Scientist: The target is a glyoxalase-like domain-containing protein from Gordonia amarae, possibly just one domain of it: MLELTDPEQKIQADDVRRTAEFWSAALGLSVSEAGDGAAALFDERHTVRMTVYPEQVGRQTLSKDTPIELRAYDTQDVVAAVERLTALGAGPLVGDSYPAHPGHASLTDPAGNVVSIRSALPAKPQ

The starting binder is a nanobody: QVQLQESGGGLVQPGGSLRLSCAASGSTSSIVAMGWYRQVPGKERELVATINRYGDLAFADSARGRFTISRGNAKNTVYLQMNNLKPEDTAVYYCWSYALGRRGGETWGQGTQVTVSS

A model of the two together, with the target as the first chain:
């Protein structure tokens, strides 16, 4: 359905629990504490797919402007994903609004990290 | 598993109001968001209004200012108050919920028809 393109995504949040809950719901991942206030999100094979760190831990500089890249199957799945993620707590980018076409959308997670969703199928010619 | 039961649909004149109710039962402790989508025949379902466990609201642009969403006392019931209804609001309205966990995900009600016609 909706998948991370990176094998393991690292992000920061001021509210780690809220942000981890969002991504758990968005990607169907389980959540566990990972030490120092971080949360690890893992799949059914127990592979860690995402780690959510508290902001300013060790003064790490994870950019909120570097998109978290997601893949959807097709253009309709991108539209459905935008609606579902918004219902789960995603916000708009400044000046953007739902829906995005063709086959690409940008949102923010509850911590303000940029999320980019692209269809796996090629965009149709205009 | 989560089960959803909608009620409150019907026929109403333009400018009228309806209140939809949705009650969740079953494994409800892991529900993180609830709300309403609608579907006009031949079109995809679209979000109308949702509320998550943190109180964040989402509304379709067409619903903003006319519809409100609220939770019941037990947090397993949501209500959609629809005011100043227009013919373009005619659709089947589906209750929607999202739950965490391995057996979580989306759950849909069977839908309730709302018809706005003079």
């Amino acid at each position: 359905m909706l998948e991370l393109t990176d094998p393991e995504q690292k992000i920061q949040a001021d509210d780690v629990r809220r942000t981890a809950e969002f991504w758990s719901a968005a990607l169907g991942l389980s959540v566990s504490e990972a030490g120092d206030g971080a949360a690890a999100l893992f799949d059914e094979r127990h592979t860690v797919r995402m780690t959510v760190y508290p902001e300013q831990v060790g003064r790490q500089t994870l950019s909120k402007d570097t998109p978290i890249e997601l893949r959807a199957y097709d253009t309709q799945d991108v539209v459905a994903a935008v609606e579902r993620l918004t219902a789960l707590g995603a916000g708009p980018l400044v000046g953007d609004s739902y829906p995005a076409h063709p086959g690409h959308a940008s949102l923010t997670d509850p911590a303000g990290n940029v999320v980019s969703i692209r269809s796996a199928l090629p965009a149709k010619p205009q | 598993q989560v089960q959803l039961q909608e009620s409150g649909g019907g026929l109403v004149q333009p400018g009228g109001s309806l209140r939809l109710s949705c009650a969740a039962s079953g494994s409800t402790s892991s529900i993180v968001a609830m709300g309403w989508y609608r579907q006009v025949p031949g079109k995809e379902r679209e979000l109308v209004a949702t509320i998550n466990r943190y109180g964040d609201l989402a509304f379709a642009d067409s619903a903003r200012g006319r519809f409100t969403i609220s939770r019941g006392n037990a947090k397993n019931t949501v209500y959609l108050q629809m005011n100043n209804l227009k013919p373009e609001d005619t659709a089947v309205y589906y209750c929607w919920s999202y739950a965490l966990g391995r057996r979580g995900g989306e759950t849909w009600g069977q839908g309730t028809q709302v018809t706005v016609s003079s």

Numbering runs sequentially along each chain, with no antibody scheme. Where does the binder sit?

Colleague: Across two helical stretches of the target. One presents Arg18, Glu21, Ser24 and Ala25, and the other Arg84, Thr86, Ala87 and Leu88. The binder reaches them mainly with CDR2 and CDR3. All the structures and effects here are computed, and none has been confirmed by experiment. Each candidate is compared with the template, the best design up to that point.

Scientist: The binder's Ala33, in CDR1, grazes target Ala87 and Leu88. How does Ala33Ile change affinity?

Colleague: It probably lowers it a great deal. The prediction finds no reliable binding arrangement, which suggests there is too little room for a branched side chain.

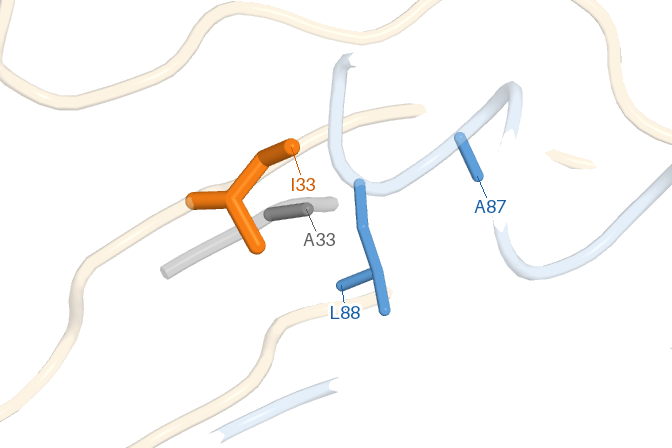
Ala33Ile beside target Ala87 and Leu88, with the old side chain gray, the new one orange and target residues blue. In every panel, a dashed line is a polar contact in that particular model; only those that persist from model to model count as bonds in the text.

Scientist: Arg53, in CDR2, forms a salt bridge with target Glu21. Imagine a binder differing only by Arg53Glu. How would it compare?

Colleague: Its predicted affinity is far lower, with no dependable placement on the target. The new carboxylate would face Glu21, so repulsion is the likely cause.

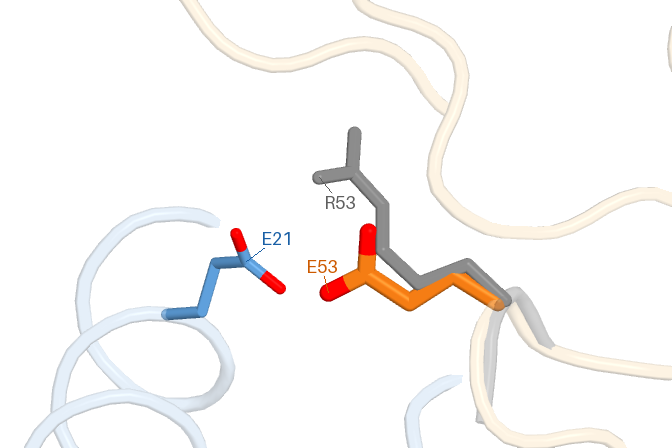
Arg53Glu laid onto the template's pose, with target Glu21.

Scientist: Take that same bridging arginine. Is Arg53Ser likely to gain or lose affinity?

Colleague: Likely neither, as predicted affinity holds. Ser53 makes no lasting contact, and the binder's Leu100 also loses touch with Glu21. The salt bridge seems dispensable, so the trouble with glutamate was presumably its negative charge.

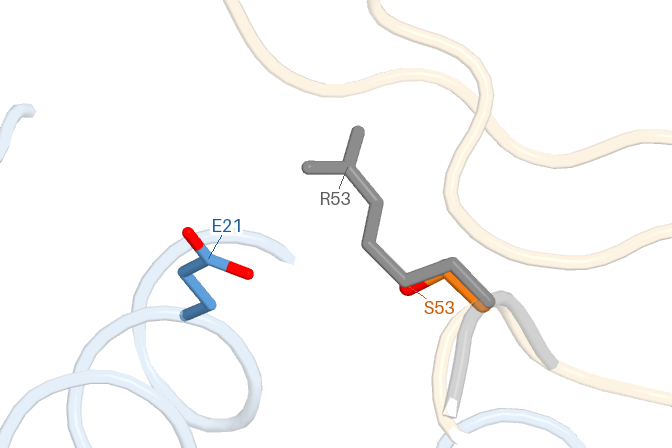
Arg53Ser near target Glu21.

Scientist: Tyr54, also in CDR2, lies against target Arg18 and hydrogen-bonds to Glu21. With Tyr54Asp, does the binder hold on any differently?

Colleague: Yes, it is predicted to lose much of its hold, and no convincing complex emerges. Aspartate might seem a partner for Arg18, but it gives up the ring and brings negative charge near Glu21.

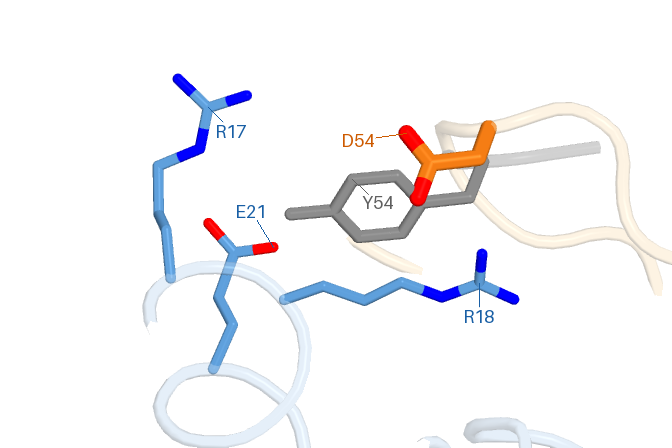
Tyr54Asp laid onto the template's pose, with target Arg17, Arg18 and Glu21.

Scientist: Asn52, in CDR2, hydrogen-bonds to the backbone of target Leu88. What's the binding outcome of Asn52Phe?

Colleague: A large predicted reduction, without a trustworthy pose. This position lies close to the target's main chain, where a phenyl ring probably cannot fit.

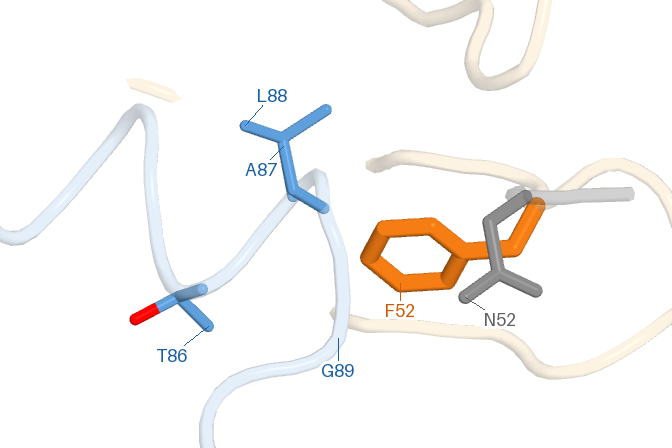
Asn52Phe laid onto the template's pose, with target Thr86, Ala87, Leu88 and Gly89.

Scientist: In CDR3, Leu100 rests on target Glu21, Ser24 and Ala25. How does Leu100Phe change affinity?

Colleague: It probably raises it, and this candidate becomes the template. Phe100 covers the same residues, and its flat ring may fit the helix surface better. The binder's Val32 now meets target Leu88, and the backbone of its Gly101 hydrogen-bonds to target Ser24. Meanwhile, binder Ala58 leaves target Thr86, and binder Tyr98 loses its hydrogen bond to the backbone of target Ala25.

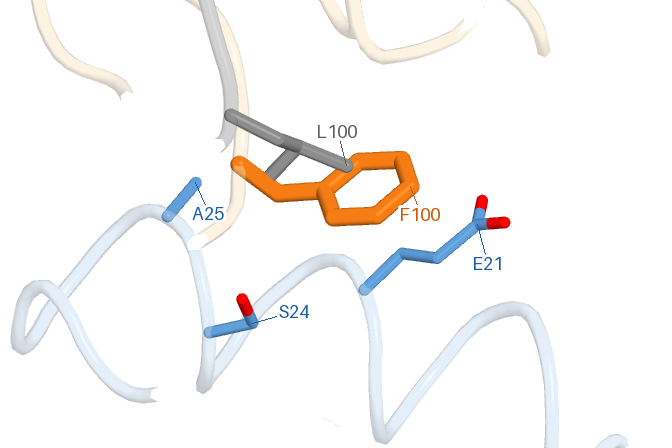
Leu100Phe with target Glu21, Ser24 and Ala25.

Scientist: Back to Ala33, with its light touch on target Ala87 and Leu88. How would a version with Ala33Gly compare?

Colleague: It has far lower predicted affinity. Gly33 keeps no consistent contact, and framework Leu47 comes away from target Glu83, although Tyr98 regains its bond to Ala25. Since isoleucine also fares badly, alanine's methyl may be just the size to fill a small space or steady the binder's own structure.

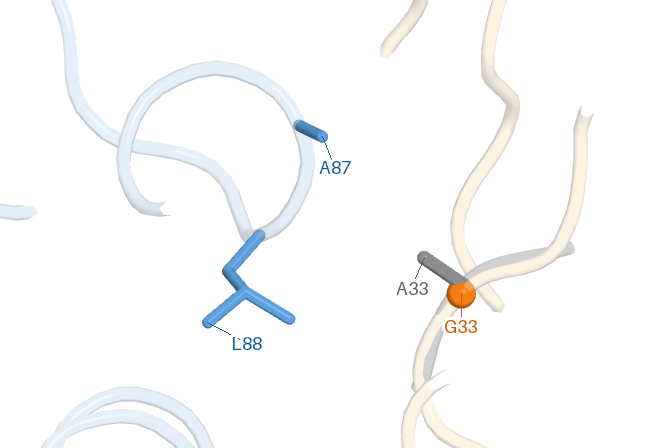
Ala33Gly beside target Ala87 and Leu88.

Scientist: Arg102, in CDR3, leans against Glu44 in a target loop. Is Arg102Met likely to gain or lose affinity?

Colleague: It is predicted to gain, and the mutation joins the template. Met102 lies against both Asp43 and Glu44. Arginine looks like the natural choice beside acidic residues, but it shows no salt bridge here. Methionine may offer similar reach without the cost of partly burying a charge.

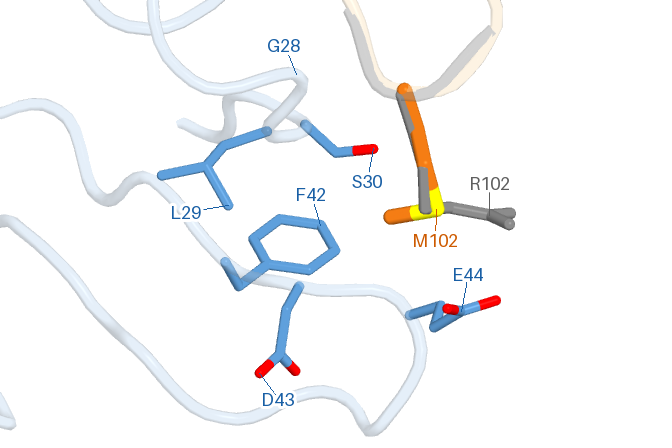
Arg102Met with target Gly28, Leu29, Ser30, Phe42, Asp43 and Glu44.

Scientist: Tyr54 still has its ring on target Arg18 and its hydrogen bond to Glu21. If we swap in Tyr54Phe, does the hold change?

Colleague: Yes, the modelled hold is much weaker. Phe54 stays against Arg18, and Tyr98 recovers its bond to Ala25, but the hydrogen bond to Glu21 is gone. Only a hydroxyl has been removed, so that bond appears to matter greatly.

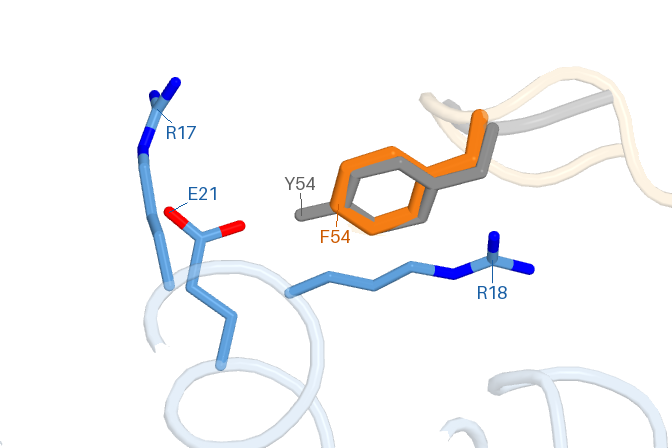
Tyr54Phe with target Arg17, Arg18 and Glu21.

Scientist: Ala99, in CDR3, just brushes target Ala25. What's the outcome of Ala99Leu?

Colleague: No meaningful shift is predicted, so the template keeps alanine. Leucine makes the same faint contact, and its extra bulk probably points away from the target.

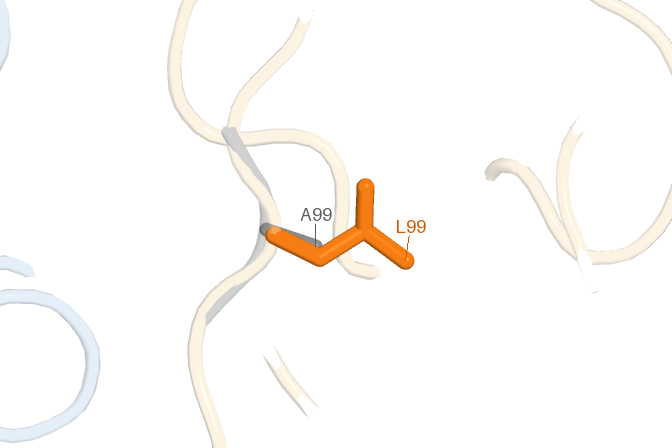
Ala99Leu, with no target residue near enough to be drawn.

Scientist: Phe100 covers target Glu21, Ser24 and Ala25. How does Phe100Ile change affinity?

Colleague: It probably lowers it sharply. Ile100 reaches only Ala25. The Gly101 bond to Ser24 disappears, as do the Met102 contacts with Asp43 and Glu44. With phenylalanine ahead of both leucine and isoleucine, shape seems to count beyond hydrophobicity, and the ring may position the following stretch of CDR3.

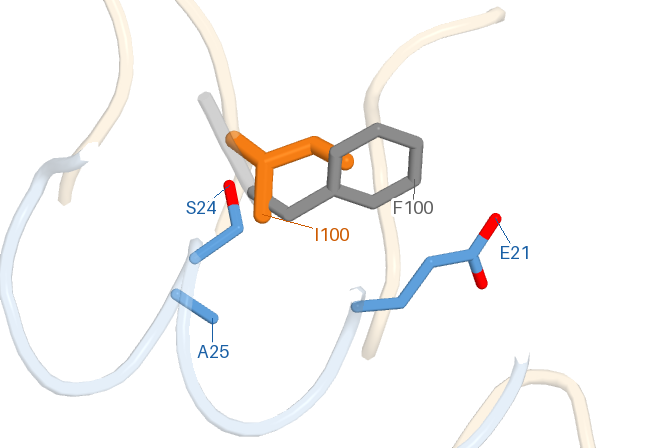
Phe100Ile with target Glu21, Ser24 and Ala25.

Scientist: Val32, in CDR1, sits against target Leu88. Imagine the template with only Val32Gly. How does it compare?

Colleague: Expected affinity is far lower. Gly32 has no stable contact, Phe100 and Gly101 both lose target Ser24, and Met102 loses Asp43, though the Tyr98 bond to Ala25 returns. Valine may both cover Leu88 and brace CDR3.

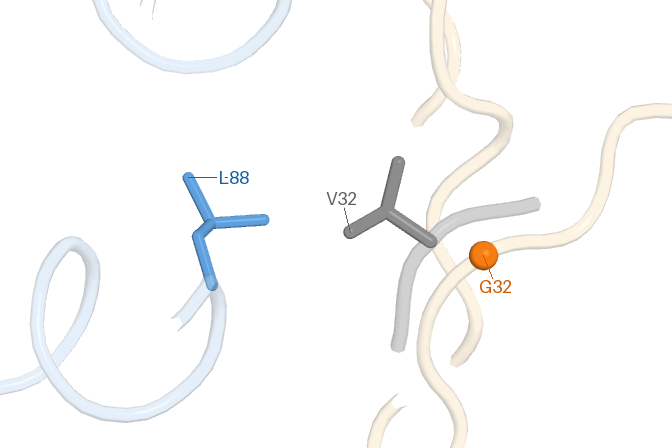
Val32Gly near target Leu88.

Scientist: Asn52 still bonds to the backbone of target Leu88. Is Asn52Asp likely to gain or lose affinity?

Colleague: It is predicted to lose, though less severely than with the glycine mutations. Asp52 trades that bond for a salt bridge with target Arg18. Tyr98 regains its bond to Ala25 but loses the one to target Arg84. The binder's Asp56 already pairs with Arg18 in the starting design, so another acid may add little while sitting poorly beside Leu88.

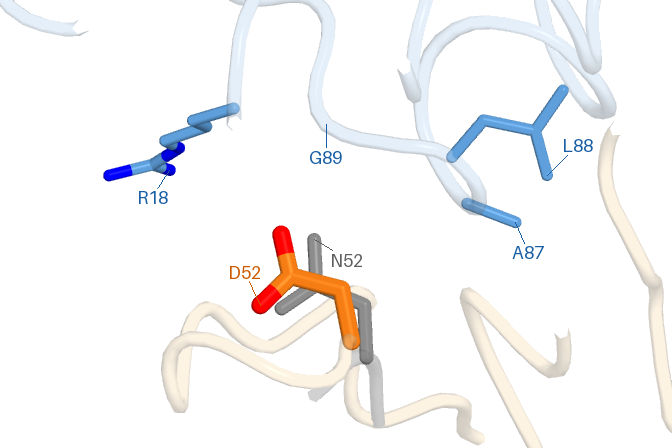
Asn52Asp with target Arg18, Ala87, Leu88 and Gly89.

Scientist: Gly101, in CDR3, hydrogen-bonds through its backbone to target Ser24. With Gly101Glu, does the binder hold on differently?

Colleague: Yes, it is expected to lose most of its hold, and the prediction settles on no clear pose. The loop may need glycine's flexibility or small size, or the added charge may be unwelcome. This candidate cannot separate those explanations.

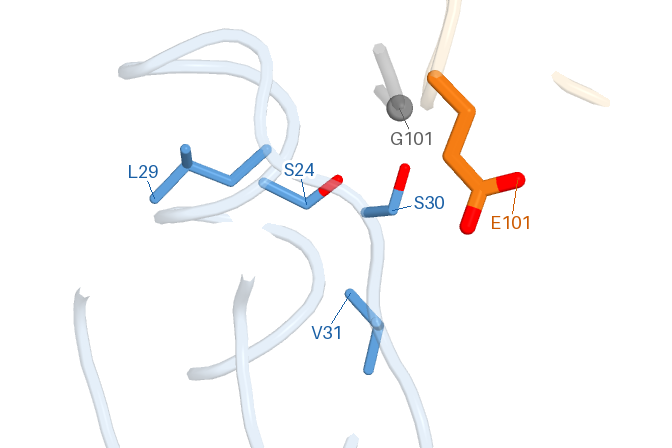
Gly101Glu with target Ser24, Leu29, Ser30 and Val31.

Scientist: Consider Tyr54 again, spanning target Arg18 and Glu21. What's the outcome of Tyr54Lys?

Colleague: A large predicted reduction, with no credible docked arrangement. Lysine could in principle pair with Glu21, but it lacks the ring and would put positive charge beside Arg18.

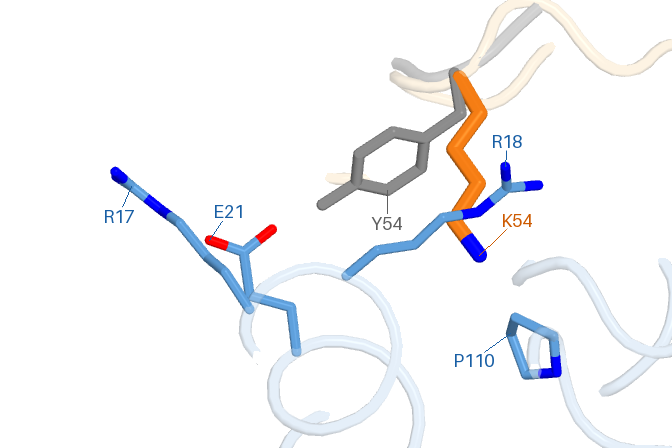
Tyr54Lys laid onto the template's pose, with target Arg17, Arg18, Glu21 and Pro110.

Scientist: The template now carries Leu100Phe/Arg102Met, with those Tyr54 contacts intact. How does Tyr54Asp change affinity in this setting?

Colleague: It probably lowers it steeply, again leaving the binder's placement uncertain. The CDR3 mutations do not compensate. The site seems to need both a ring against Arg18 and a hydroxyl for Glu21, and neither aspartate, lysine nor phenylalanine supplies the pair.

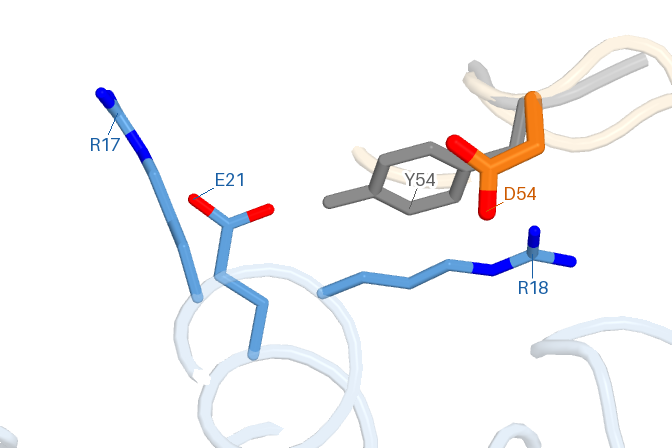
Tyr54Asp laid onto the template's pose, with target Arg17, Arg18 and Glu21.

Scientist: Return to Asn52 and its bond to the backbone of target Leu88. How would a version with Asn52Thr compare?

Colleague: It has higher predicted affinity and becomes the template. Thr52 nestles against Leu88 in place of the hydrogen bond. The binder's Asp56 now touches target Gly89, and Ala58 returns to target Thr86. Given the phenylalanine and aspartate results, a compact, uncharged side chain probably lets CDR2 settle closer.

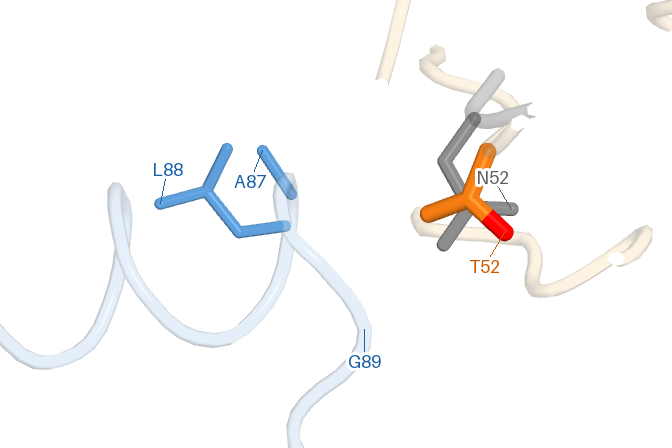
Asn52Thr with target Ala87, Leu88 and Gly89.

Scientist: Which design is best overall?

Colleague: The one carrying Asn52Thr/Leu100Phe/Arg102Met. It is predicted to bind far better than the start, with a confidently modelled interface. Its sequence is: QVQLQESGGGLVQPGGSLRLSCAASGSTSSIVAMGWYRQVPGKERELVATITRYGDLAFADSARGRFTISRGNAKNTVYLQMNNLKPEDTAVYYCWSYAFGMRGGETWGQGTQVTVSS

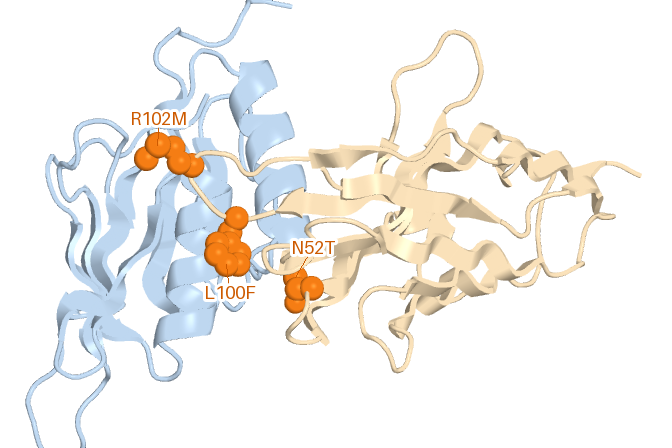
The whole final complex, with the target pale blue, the binder pale orange and the side chains that differ from the start as orange spheres.

Scientist: So what does this target want from a binder?

Colleague: Along the target helix bearing Arg18, Glu21, Ser24 and Ala25, the predictions favor two aromatic residues: tyrosine at binder position 54, hydroxyl included, and phenylalanine at 100. They also favor glycine at 101, whose backbone bonds to Ser24, and methionine over arginine at 102, against the target's Asp43 and Glu44.

Around target Ala87 and Leu88, they favor modest, uncharged side chains on the binder: valine at 32, alanine at 33 and threonine at 52. The binder's Leu47, Thr50, Asp56, Ala58, Trp96 and Tyr98 complete the interface, but no candidate varies them, so their importance is untested. Position 53 tolerates serine, and 99 tolerates leucine.

The predictions disfavor bulk at 33 or 52, glycine at 32 or 33, isoleucine at 100, an acid at 52, 53 or 101, and every replacement tried for Tyr54. Overall, close fit appears to count for more here than salt bridges do.